# Editing an antibody Fv against a DUF5666 protein

The target is a DUF5666 domain-containing protein from Limisphaerales.

Target sequence: MAATAIMLGATMVQGAAAPSQNTVPPPAAKTSKRNPPFVGVVQKVDITKGTLTLNGKDGGRVFYVTSESRITKNGQPAKLTDAKVGEEAAGTFKDEDGKRYAVTLRLGPKPEPNPATK

Starting VH and VL, each numbered sequentially: VH: QVQLVQSGAEVKKPGSSVKVSCKASGGTFSSYAFSWVRQAPGQGLEWMGGIVPIFGKTNYAQKFQGRVTITADESTSTAYMELSSLRSEDTAVYYCARHIRGYYSDGVYWYDGLDIWGQGTTVTVSS VL: QSALTQPASVSASPGQSITISCTGTSSDIEIVDPDSWYQQHPGKAPKLLIFDVDDRASGVSHRFSGSKSGNTASLTISGLQAEDEADYYCASETIDLELVFGTGTKVTVL

This is the structural model for those sequences.
């Protein structure tokens, strides 16, 4: 029980999900020229700082959301104020000066295809 | 070099299912991502779904969700695509292809384009 | 409709240069930017030309070059040759293996 108590903690299953040599794609040895993707669950929204924090180590992964970020929810334009703690968020980001800036940001799950598109 | 060899042409009736195989040779199989892409006569390329065999992870285009099943057998280095409830508009050439490279960033795997393609499998759906 | 739009056809004479555009049609974050190009001759499987915006696949002629501005990618074929007559598709790879192809462009060499 003592050795397995770590397995029952808040992050007990995270070790089981961690990639091994046999569970990863080929090494990402070069930097892609595309804006890298992100996905997670919203832990914190800070409207004053313009940030969205997703689940992750050390208090989560912080993304800066600016007027240039393209934000959607349910397939429609949205704002950072539409973000809700506990919902999925996904997007793409660029790294500038050690900060991650959201280029695109979807609040909530993937939308269904819009049957009412003109 | 790495090759993808697909199973032969099939003629099917509406309402049936088809399962196309894609055997990889000459390279590592399980650590790569593979996609299935179809092309109806005179039409463009249409992505159906993909698999990363080492994770057993699959994803399907929404259009095919519920009708397509993509699997892999690591012991034979073979990927499979099964399409059920066939209709005449499913008549197409079906390709498997391997992604050239993958990345991991911020909890997400993502991939570059498809550099190795199978020869294609013609599936004809007619009464 | 495809989220990646291309011109239906482009034609030019041997030796000329052509550029094929590929434009994202939505603000959907899953389909951010086109980043790859494929060539397909009749009856053949597609062949990867360009990936990651402007990297050439192994064995692809330097006559093929890729570029990007905003949500529009471009494929340029310089010194057009008869064997370049084919269909060309752009694509975008998104999260978790999601891949979208463009509408396709038929290139005719006059």
């Amino acid at each position: 029980m003592a050795a397995t108590a770590i397995m029952l903690g808040a992050t007990m299953v995270q070790g089981a999900a961690a990639p091994s040599q046999n569970t990863v794609p080929p090494p990402a040895a070069k930097t892609s020229k595309r804006n890298p993707p992100f996905v997670g669950v919203v832990q914190k929204v800070d409207i004053t700082k313009g940030t969205l924090t997703l689940n992750g180590k050390d208090g989560g992964r912080v993304f800066y959301v600016t007027s240039e970020s393209r934000i959607t929810k349910n397939g429609q334009p949205a704002k950072l104020t539409d973000a809700k703690v506990g919902e999925e968020a996904a997007g793409t980001f660029k790294d500038e000066d050690g900060k991650r800036y959201a280029v695109t940001l979807r609040l909530g799950p993937k939308p269904e295809p819009n049957p009412a598109t003109k | 070099q790495v090759q993808l060899v697909q199973s032969g042409a099939e003629v099917k009736k509406p309402g049936s299912s088809v399962k196309v195989s894609c055997k990889a040779s000459g390279g590592t199989f399980s650590s790569y991502a593979f996609s299935w892409v179809r092309q109806a006569p005179g039409q463009g390329l249409e992505w159906m779904g993909g698999i990363v065999p080492i994770f057993g992870k699959t994803n399907y285009a929404q259009k095919f969700q519920g009708r397509v099943t993509i699997t892999a057998d690591e012991s034979t280095s073979t990927a499979y695509m099964e399409l059920s409830s066939l209709r005449s508009e499913d008549t197409a050439v079906y390709y498997c292809a391997r992604h050239i490279r993958g990345y991991y960033s911020d909890g997400v795997y993502w991939y570059d384009g498809l550099d190795i393609w199978g020869q294609g499998t013609t599936v004809t759906v007619s009464s | 409709q495809s989220a990646l739009t291309q011109p239906a056809s482009v034609s030019a004479s041997p030796g000329q240069s052509i550029t094929i555009s590929c434009t994202g049609t939505s603000s959907d974050i899953e389909i951010v930017d086109p980043d790859s190009w494929y060539q397909q001759h009749p009856g053949k499987a597609p062949k990867l030309l360009i990936f990651d915006v402007d990297d050439r696949a192994s064995g692809v002629s330097h006559r093929f070059s890729g570029s990007k501005s905003g949500n529009t990618a471009s494929l340029t074929i310089s010194g057009l040759q008869a064997e370049d007559e084919a269909d060309y598709y752009c694509a975008s790879e998104t999260i978790d293996l999601e891949l979208v192809f463009g509408t396709g462009t038929k290139v005719t060499v006059l």

Every structure and every effect on binding described here comes from computation rather than experiment.

## The VH loops and the interface edge

VH Y109 rests against target P25, and VH D112 forms a salt bridge with target R34. Is any binding benefit predicted from VH Y109R with VH D112F?

None: the pair is a liability relative to the reference, which is the starting design. No reliable pose emerges, but losing ring packing and a charge pair could explain the decline.

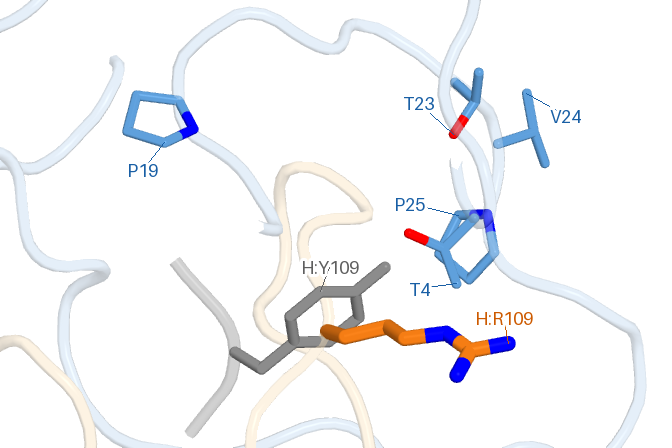
VH Y109R with target T4, P19, T23, V24 and P25 (old side chain gray, new orange, target blue). Throughout, dashed lines are the polar contacts of just the one model drawn; the text counts only contacts that most of the models share.

VH S31 grazes target V24, P25 and P26, while VH Y109 lies against P25. What do VH S31Y and VH Y109R do to predicted affinity?

They lower it sharply, leaving the pose uncertain. Both variants containing Y109R suffer, which suggests that tyrosine suits the proline surface better, though neither isolates that edit.

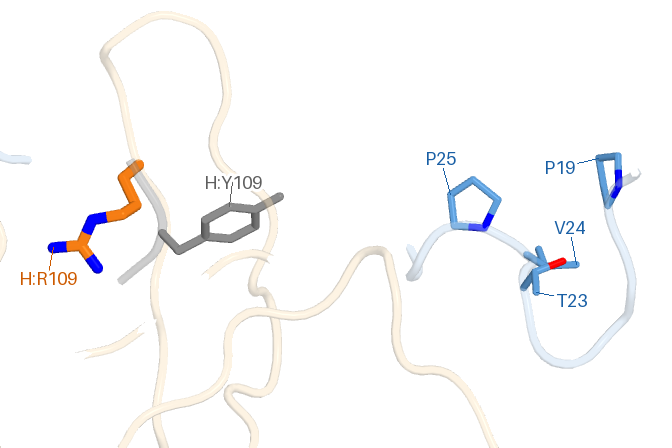
VH Y109R with target P19, T23, V24 and P25.

VH G102 brushes target P25, P27 and A28. VH D106 touches target F93, pairs with target R100 and makes a backbone hydrogen bond to target R61. Are VH G102V and VH D106P a predicted help, a hindrance, or neither?

A hindrance, with no dependable pose. Proline has neither a negative charge nor a backbone NH, so it may forfeit aspartate's polar contacts.

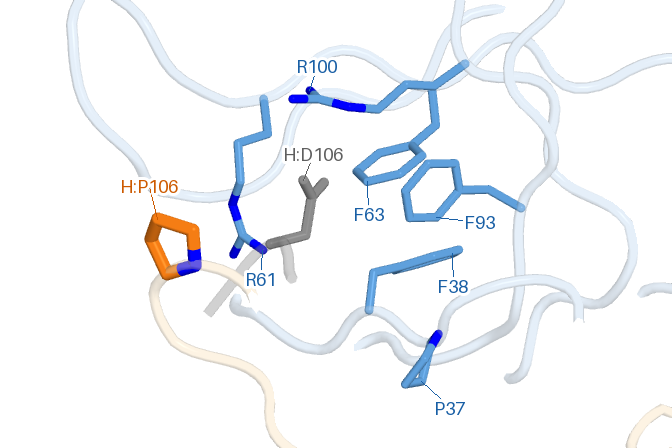
VH D106P, overlaid on the reference pose, with target P37, F38, R61, F63, F93 and R100.

VH F55 covers target T23 and P25, and VH S105 skims target P36, P37 and F93. Will VH F55I and VH S105T let the modelled binder engage more strongly?

No, less strongly. Its placement is unresolved, though branched isoleucine may cover the proline less well than a flat ring does.

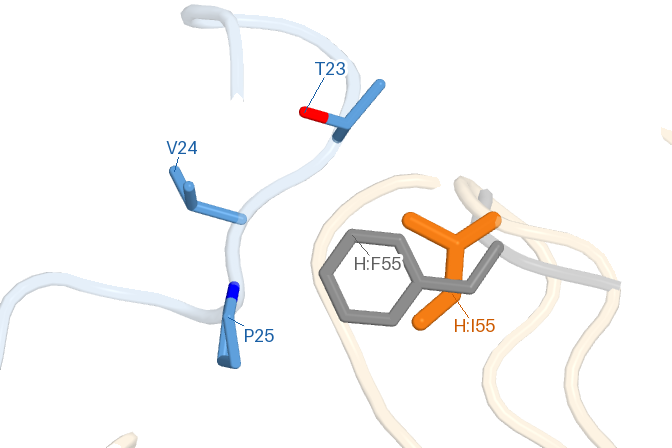
VH F55I, overlaid on the reference pose, with target T23, V24 and P25.

VH Y103 packs against target K30 and S32, while VL E30 just reaches target R106. Would VH Y103I with VL E30Y compromise the binder's predicted hold?

Yes, the hold weakens. In a shifted pose, VH I103 has no lasting contact and VL Y30 meets target P111. Packing gained elsewhere apparently cannot offset the losses, which include VH W110 against target P37.

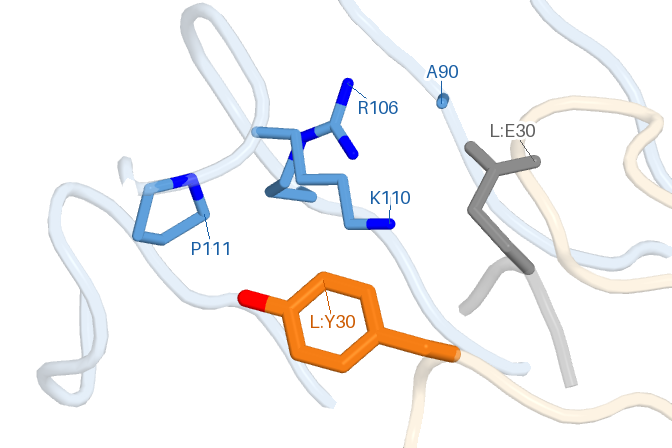
VL E30Y with target A90, R106, K110 and P111.

## Around target K30 to P37

VL D35 packs against target R34 and pairs with its charge, and VH S105 lightly touches target P36, P37 and F93. Does VH S105R with VL D35V improve predicted binding, or is it a liability?

It is a serious liability, and the pose is unsettled. Removing an acid and adding a base probably suits this positively charged site poorly.

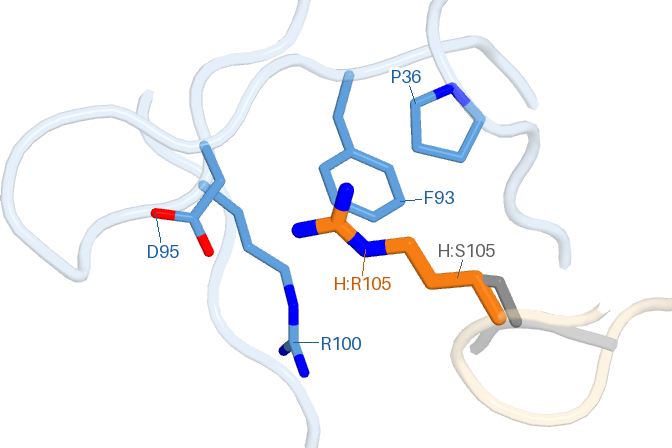
VH S105R, overlaid on the reference pose, with target P36, F93, D95 and R100.

VH G102 grazes target P25, P27 and A28, and the backbone of VH Y111 hydrogen-bonds to target R34. Is there any computed benefit from VH G102E with VH Y111R?

None: they are a major liability. Without a trustworthy pose, one can only suspect repulsion between the new arginine and target R34.

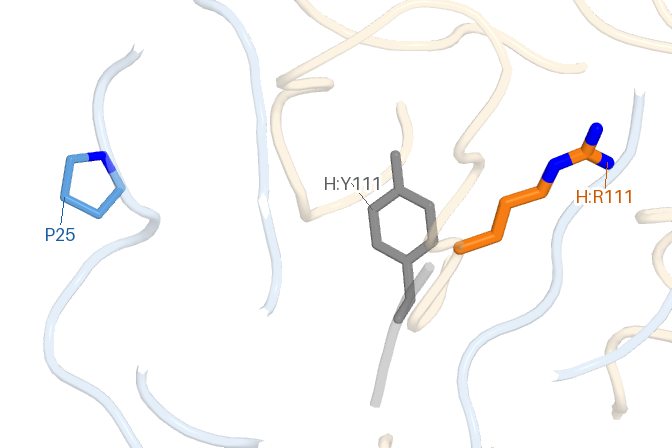
VH Y111R with target P25.

VH W110 spans target S32, R34, P36 and P37, whereas VH G102 only brushes the target. What do VH G102R and VH W110R do to expected affinity?

They lower it greatly, and no clear binding mode appears. Losing a broad aromatic surface and adding two positive charges near a basic stretch are both plausible causes.

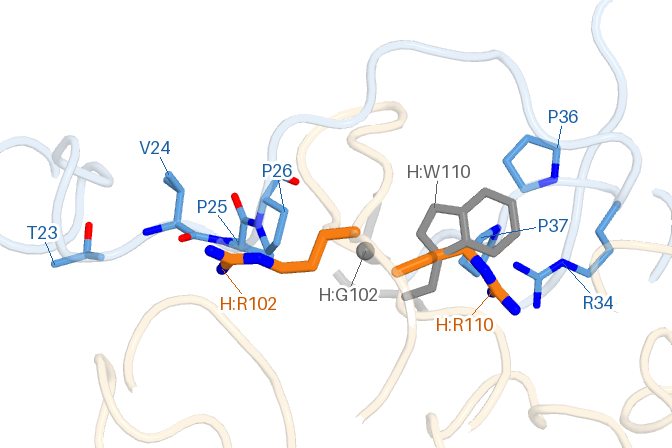
VH W110R and VH G102R, overlaid on the reference pose, with target T23 to P26, R34, P36 and P37.

VL D52 hydrogen-bonds to target S32 and the K33 backbone, and forms salt bridges with target K33 and R34. VH S31 skims target V24 to P26. What is the computed verdict on VH S31R with VL D52N: help, hindrance, or neither?

A hindrance, with uncertain geometry. Asparagine keeps aspartate's size and can still hydrogen-bond, so the missing charge may matter, as may the added arginine.

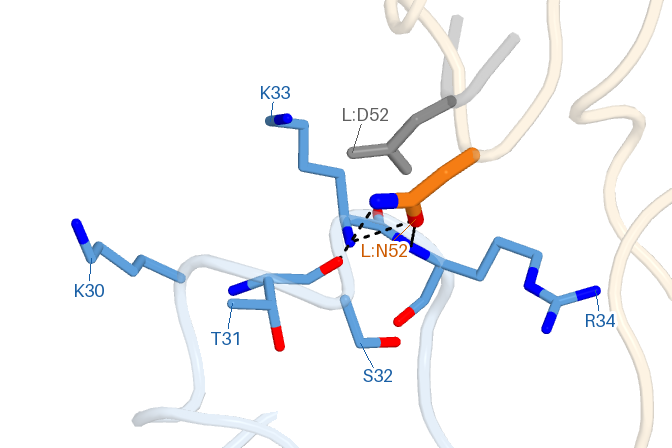
VL D52N with target K30 to R34.

VH Y32 contacts target P26, and VH Y103 lies along target K30 and S32. Will VH Y32W and VH Y103D strengthen the predicted engagement?

No, it becomes far weaker, with no convincing pose. Although aspartate could pair with lysine, it may be too short and polar to replace tyrosine's packing. Both replacements of VH Y103 accompany a decline, but each comes with a second edit.

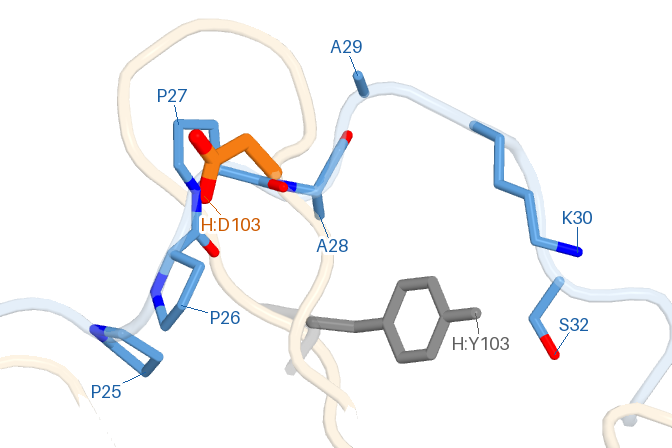
VH Y103D, overlaid on the reference pose, with target P25 to K30 and S32.

VH W110 covers target S32, R34, P36 and P37, and VL I29 scarcely meets target T72. Would VH W110F with VL I29P be expected to compromise the hold?

Yes, severely, and the complex cannot be placed reliably. Phenylalanine may be too small to replace tryptophan, or proline may distort CDR-L1.

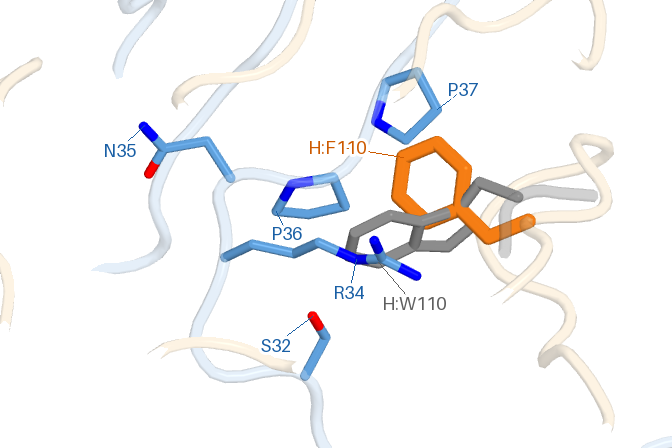
VH W110F with target S32 and R34 to P37.

VH R101 packs against target K30 despite their like charges, and VH S105 grazes target P36, P37 and F93. Do VH R101N and VH S105D improve modelled binding, or are they a liability?

They are a large liability, and the pose remains in doubt. Arginine's packing may outweigh its repulsion, or aspartate may sit poorly beside nonpolar rings.

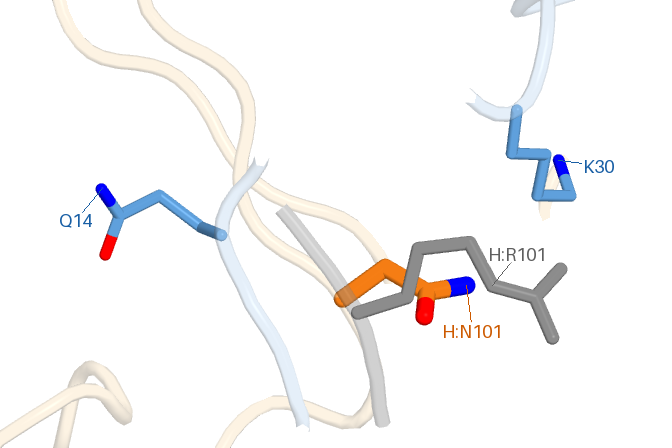
VH R101N with target Q14 and K30.

## CDR-H3 and CDR-L3

VH S105 sits at the edge of target P36, P37 and F93, while VL L97 has no consistent target contact. Is any binding benefit predicted from VH S105N with VL L97Q?

Yes, a large one, and this variant becomes the reference. VH N105 hydrogen-bonds to the backbone of target P37, a residue VL Q97 now brushes. As the pose shifts, VL D96 pairs with target K110, VL I29 meets target R70 and VH Y104 meets target V24, while VH D106 loses its bond to target R61.

A neutral amide may offer a well-placed hydrogen-bond donor where threonine is too short, arginine is too bulky and aspartate has none. Still, the credit cannot be divided between the two edits.

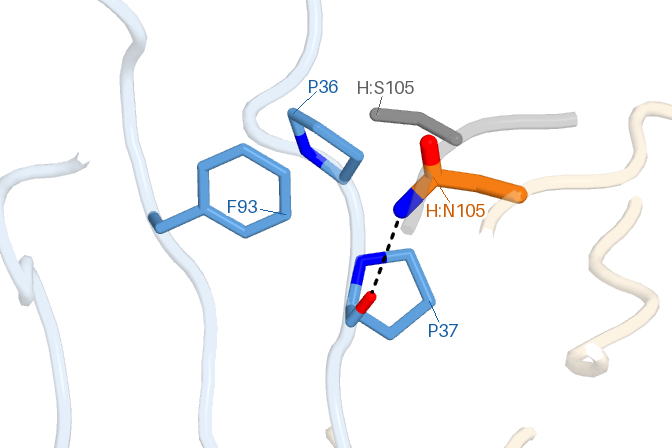
VH S105N with target P36, P37 and F93.

VH G102 now skims target T23 to P25, and VH Y111 bonds through its backbone to target R34. What do VH G102F and VH Y111F do to predicted affinity?

They raise it, and both join the reference. VH F102 packs against target V13, and VH F111 keeps the backbone bond, which needs no hydroxyl. The pose moves, bringing VH R101 onto target M12 and taking VH Y104 off target V24. An aromatic ring at VH 102 may supply packing that valine, glutamate and arginine cannot, although their partner edits differ.

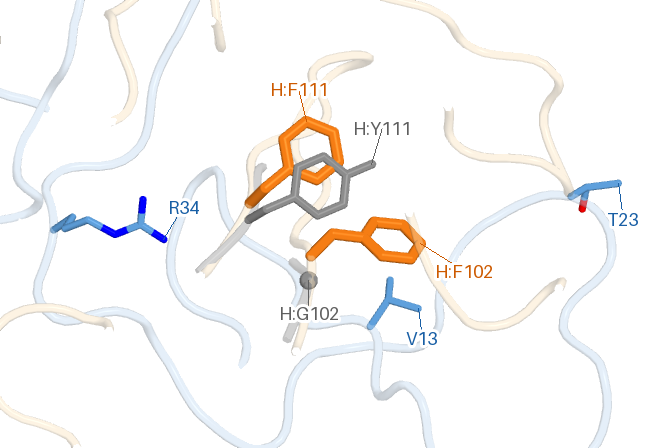
VH G102F and VH Y111F with target V13, T23 and R34.

VH Y32 now lacks a stable target contact, while VL E93 forms a salt bridge with target R34. Are VH Y32E and VL E93R a predicted help, a hindrance, or neither?

A help, so the reference takes both. VH E32 makes no lasting contact, and VL R93 hydrogen-bonds to the backbone of target N35 despite lying near positive R34. In the adjusted pose, VH W110 gains packing with target N35 and VH F55 with target V24, while packing on target M12 and by VL D54 on target K33 is lost. The gains may outweigh the repulsion, but the contacts do not fully explain the result.

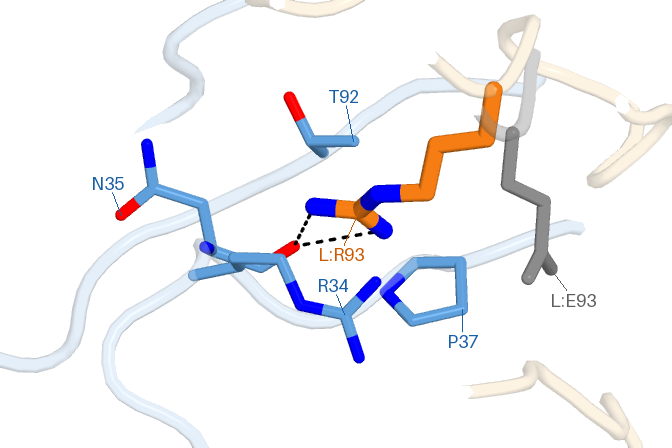
VL E93R with target R34, N35, P37 and T92.

VH Y104 rests on target P25, and VH D112 pairs with target R34. Would VH Y104D with VH D112M compromise the modelled hold?

Yes, greatly, so the reference stands. VH D104 touches target P36 and F93 and pairs with target R61, while VH M112 merely packs against target R34. The pose shifts, separating VH F55 from target V24 and VH Y103 from target S32. The new salt bridge apparently cannot repay the lost one and the disturbed packing.

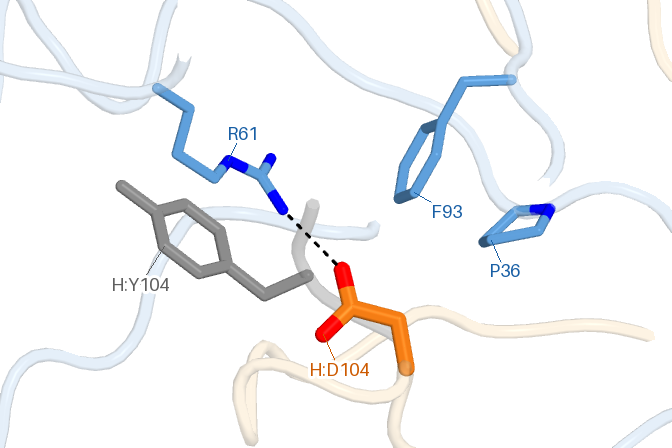
VH Y104D with target P36, R61 and F93, with the reference binder overlaid on the variant's pose.

## The whole interface

The best design carries VH Y32E, G102F, S105N and Y111F with VL E93R and L97Q, and is predicted to bind far better than the start.

Final sequences: VH: QVQLVQSGAEVKKPGSSVKVSCKASGGTFSSEAFSWVRQAPGQGLEWMGGIVPIFGKTNYAQKFQGRVTITADESTSTAYMELSSLRSEDTAVYYCARHIRFYYNDGVYWFDGLDIWGQGTTVTVSS VL: QSALTQPASVSASPGQSITISCTGTSSDIEIVDPDSWYQQHPGKAPKLLIFDVDDRASGVSHRFSGSKSGNTASLTISGLQAEDEADYYCASRTIDQELVFGTGTKVTVL

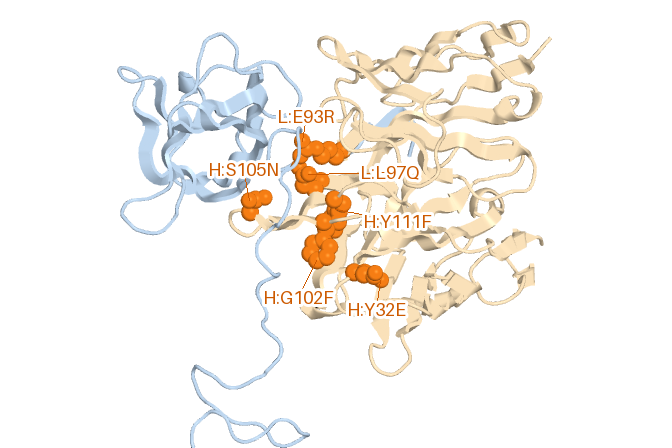
The final complex, with the target pale blue, the binder pale orange and the changed side chains as orange spheres.

The predictions favor acids facing the target's basic residues: VH D112 and VL D35, D52, D54 and D55 around target K30, K33 and R34, and VL E30, D96 and E98 around target R106 and K110. They also favor aromatic packing, with VH W110 across target S32 and R34 to P37, VH Y103 on target S32, and VH F55, Y104 and Y109 on target P25.

Predicted gains accompany phenylalanine at VH 102 and 111, and side chains at VH 105 and VL 93 that donate hydrogen bonds to the target backbone. Because all edits come in pairs, these individual preferences remain inferences.

The predictions argue against shrinking the contacting aromatics, placing arginine at VH 102, 105 or 109 to 111, and introducing proline at VH 106 or VL 29. They also disfavor removing the acids around target R34, with VL E93 as the exception.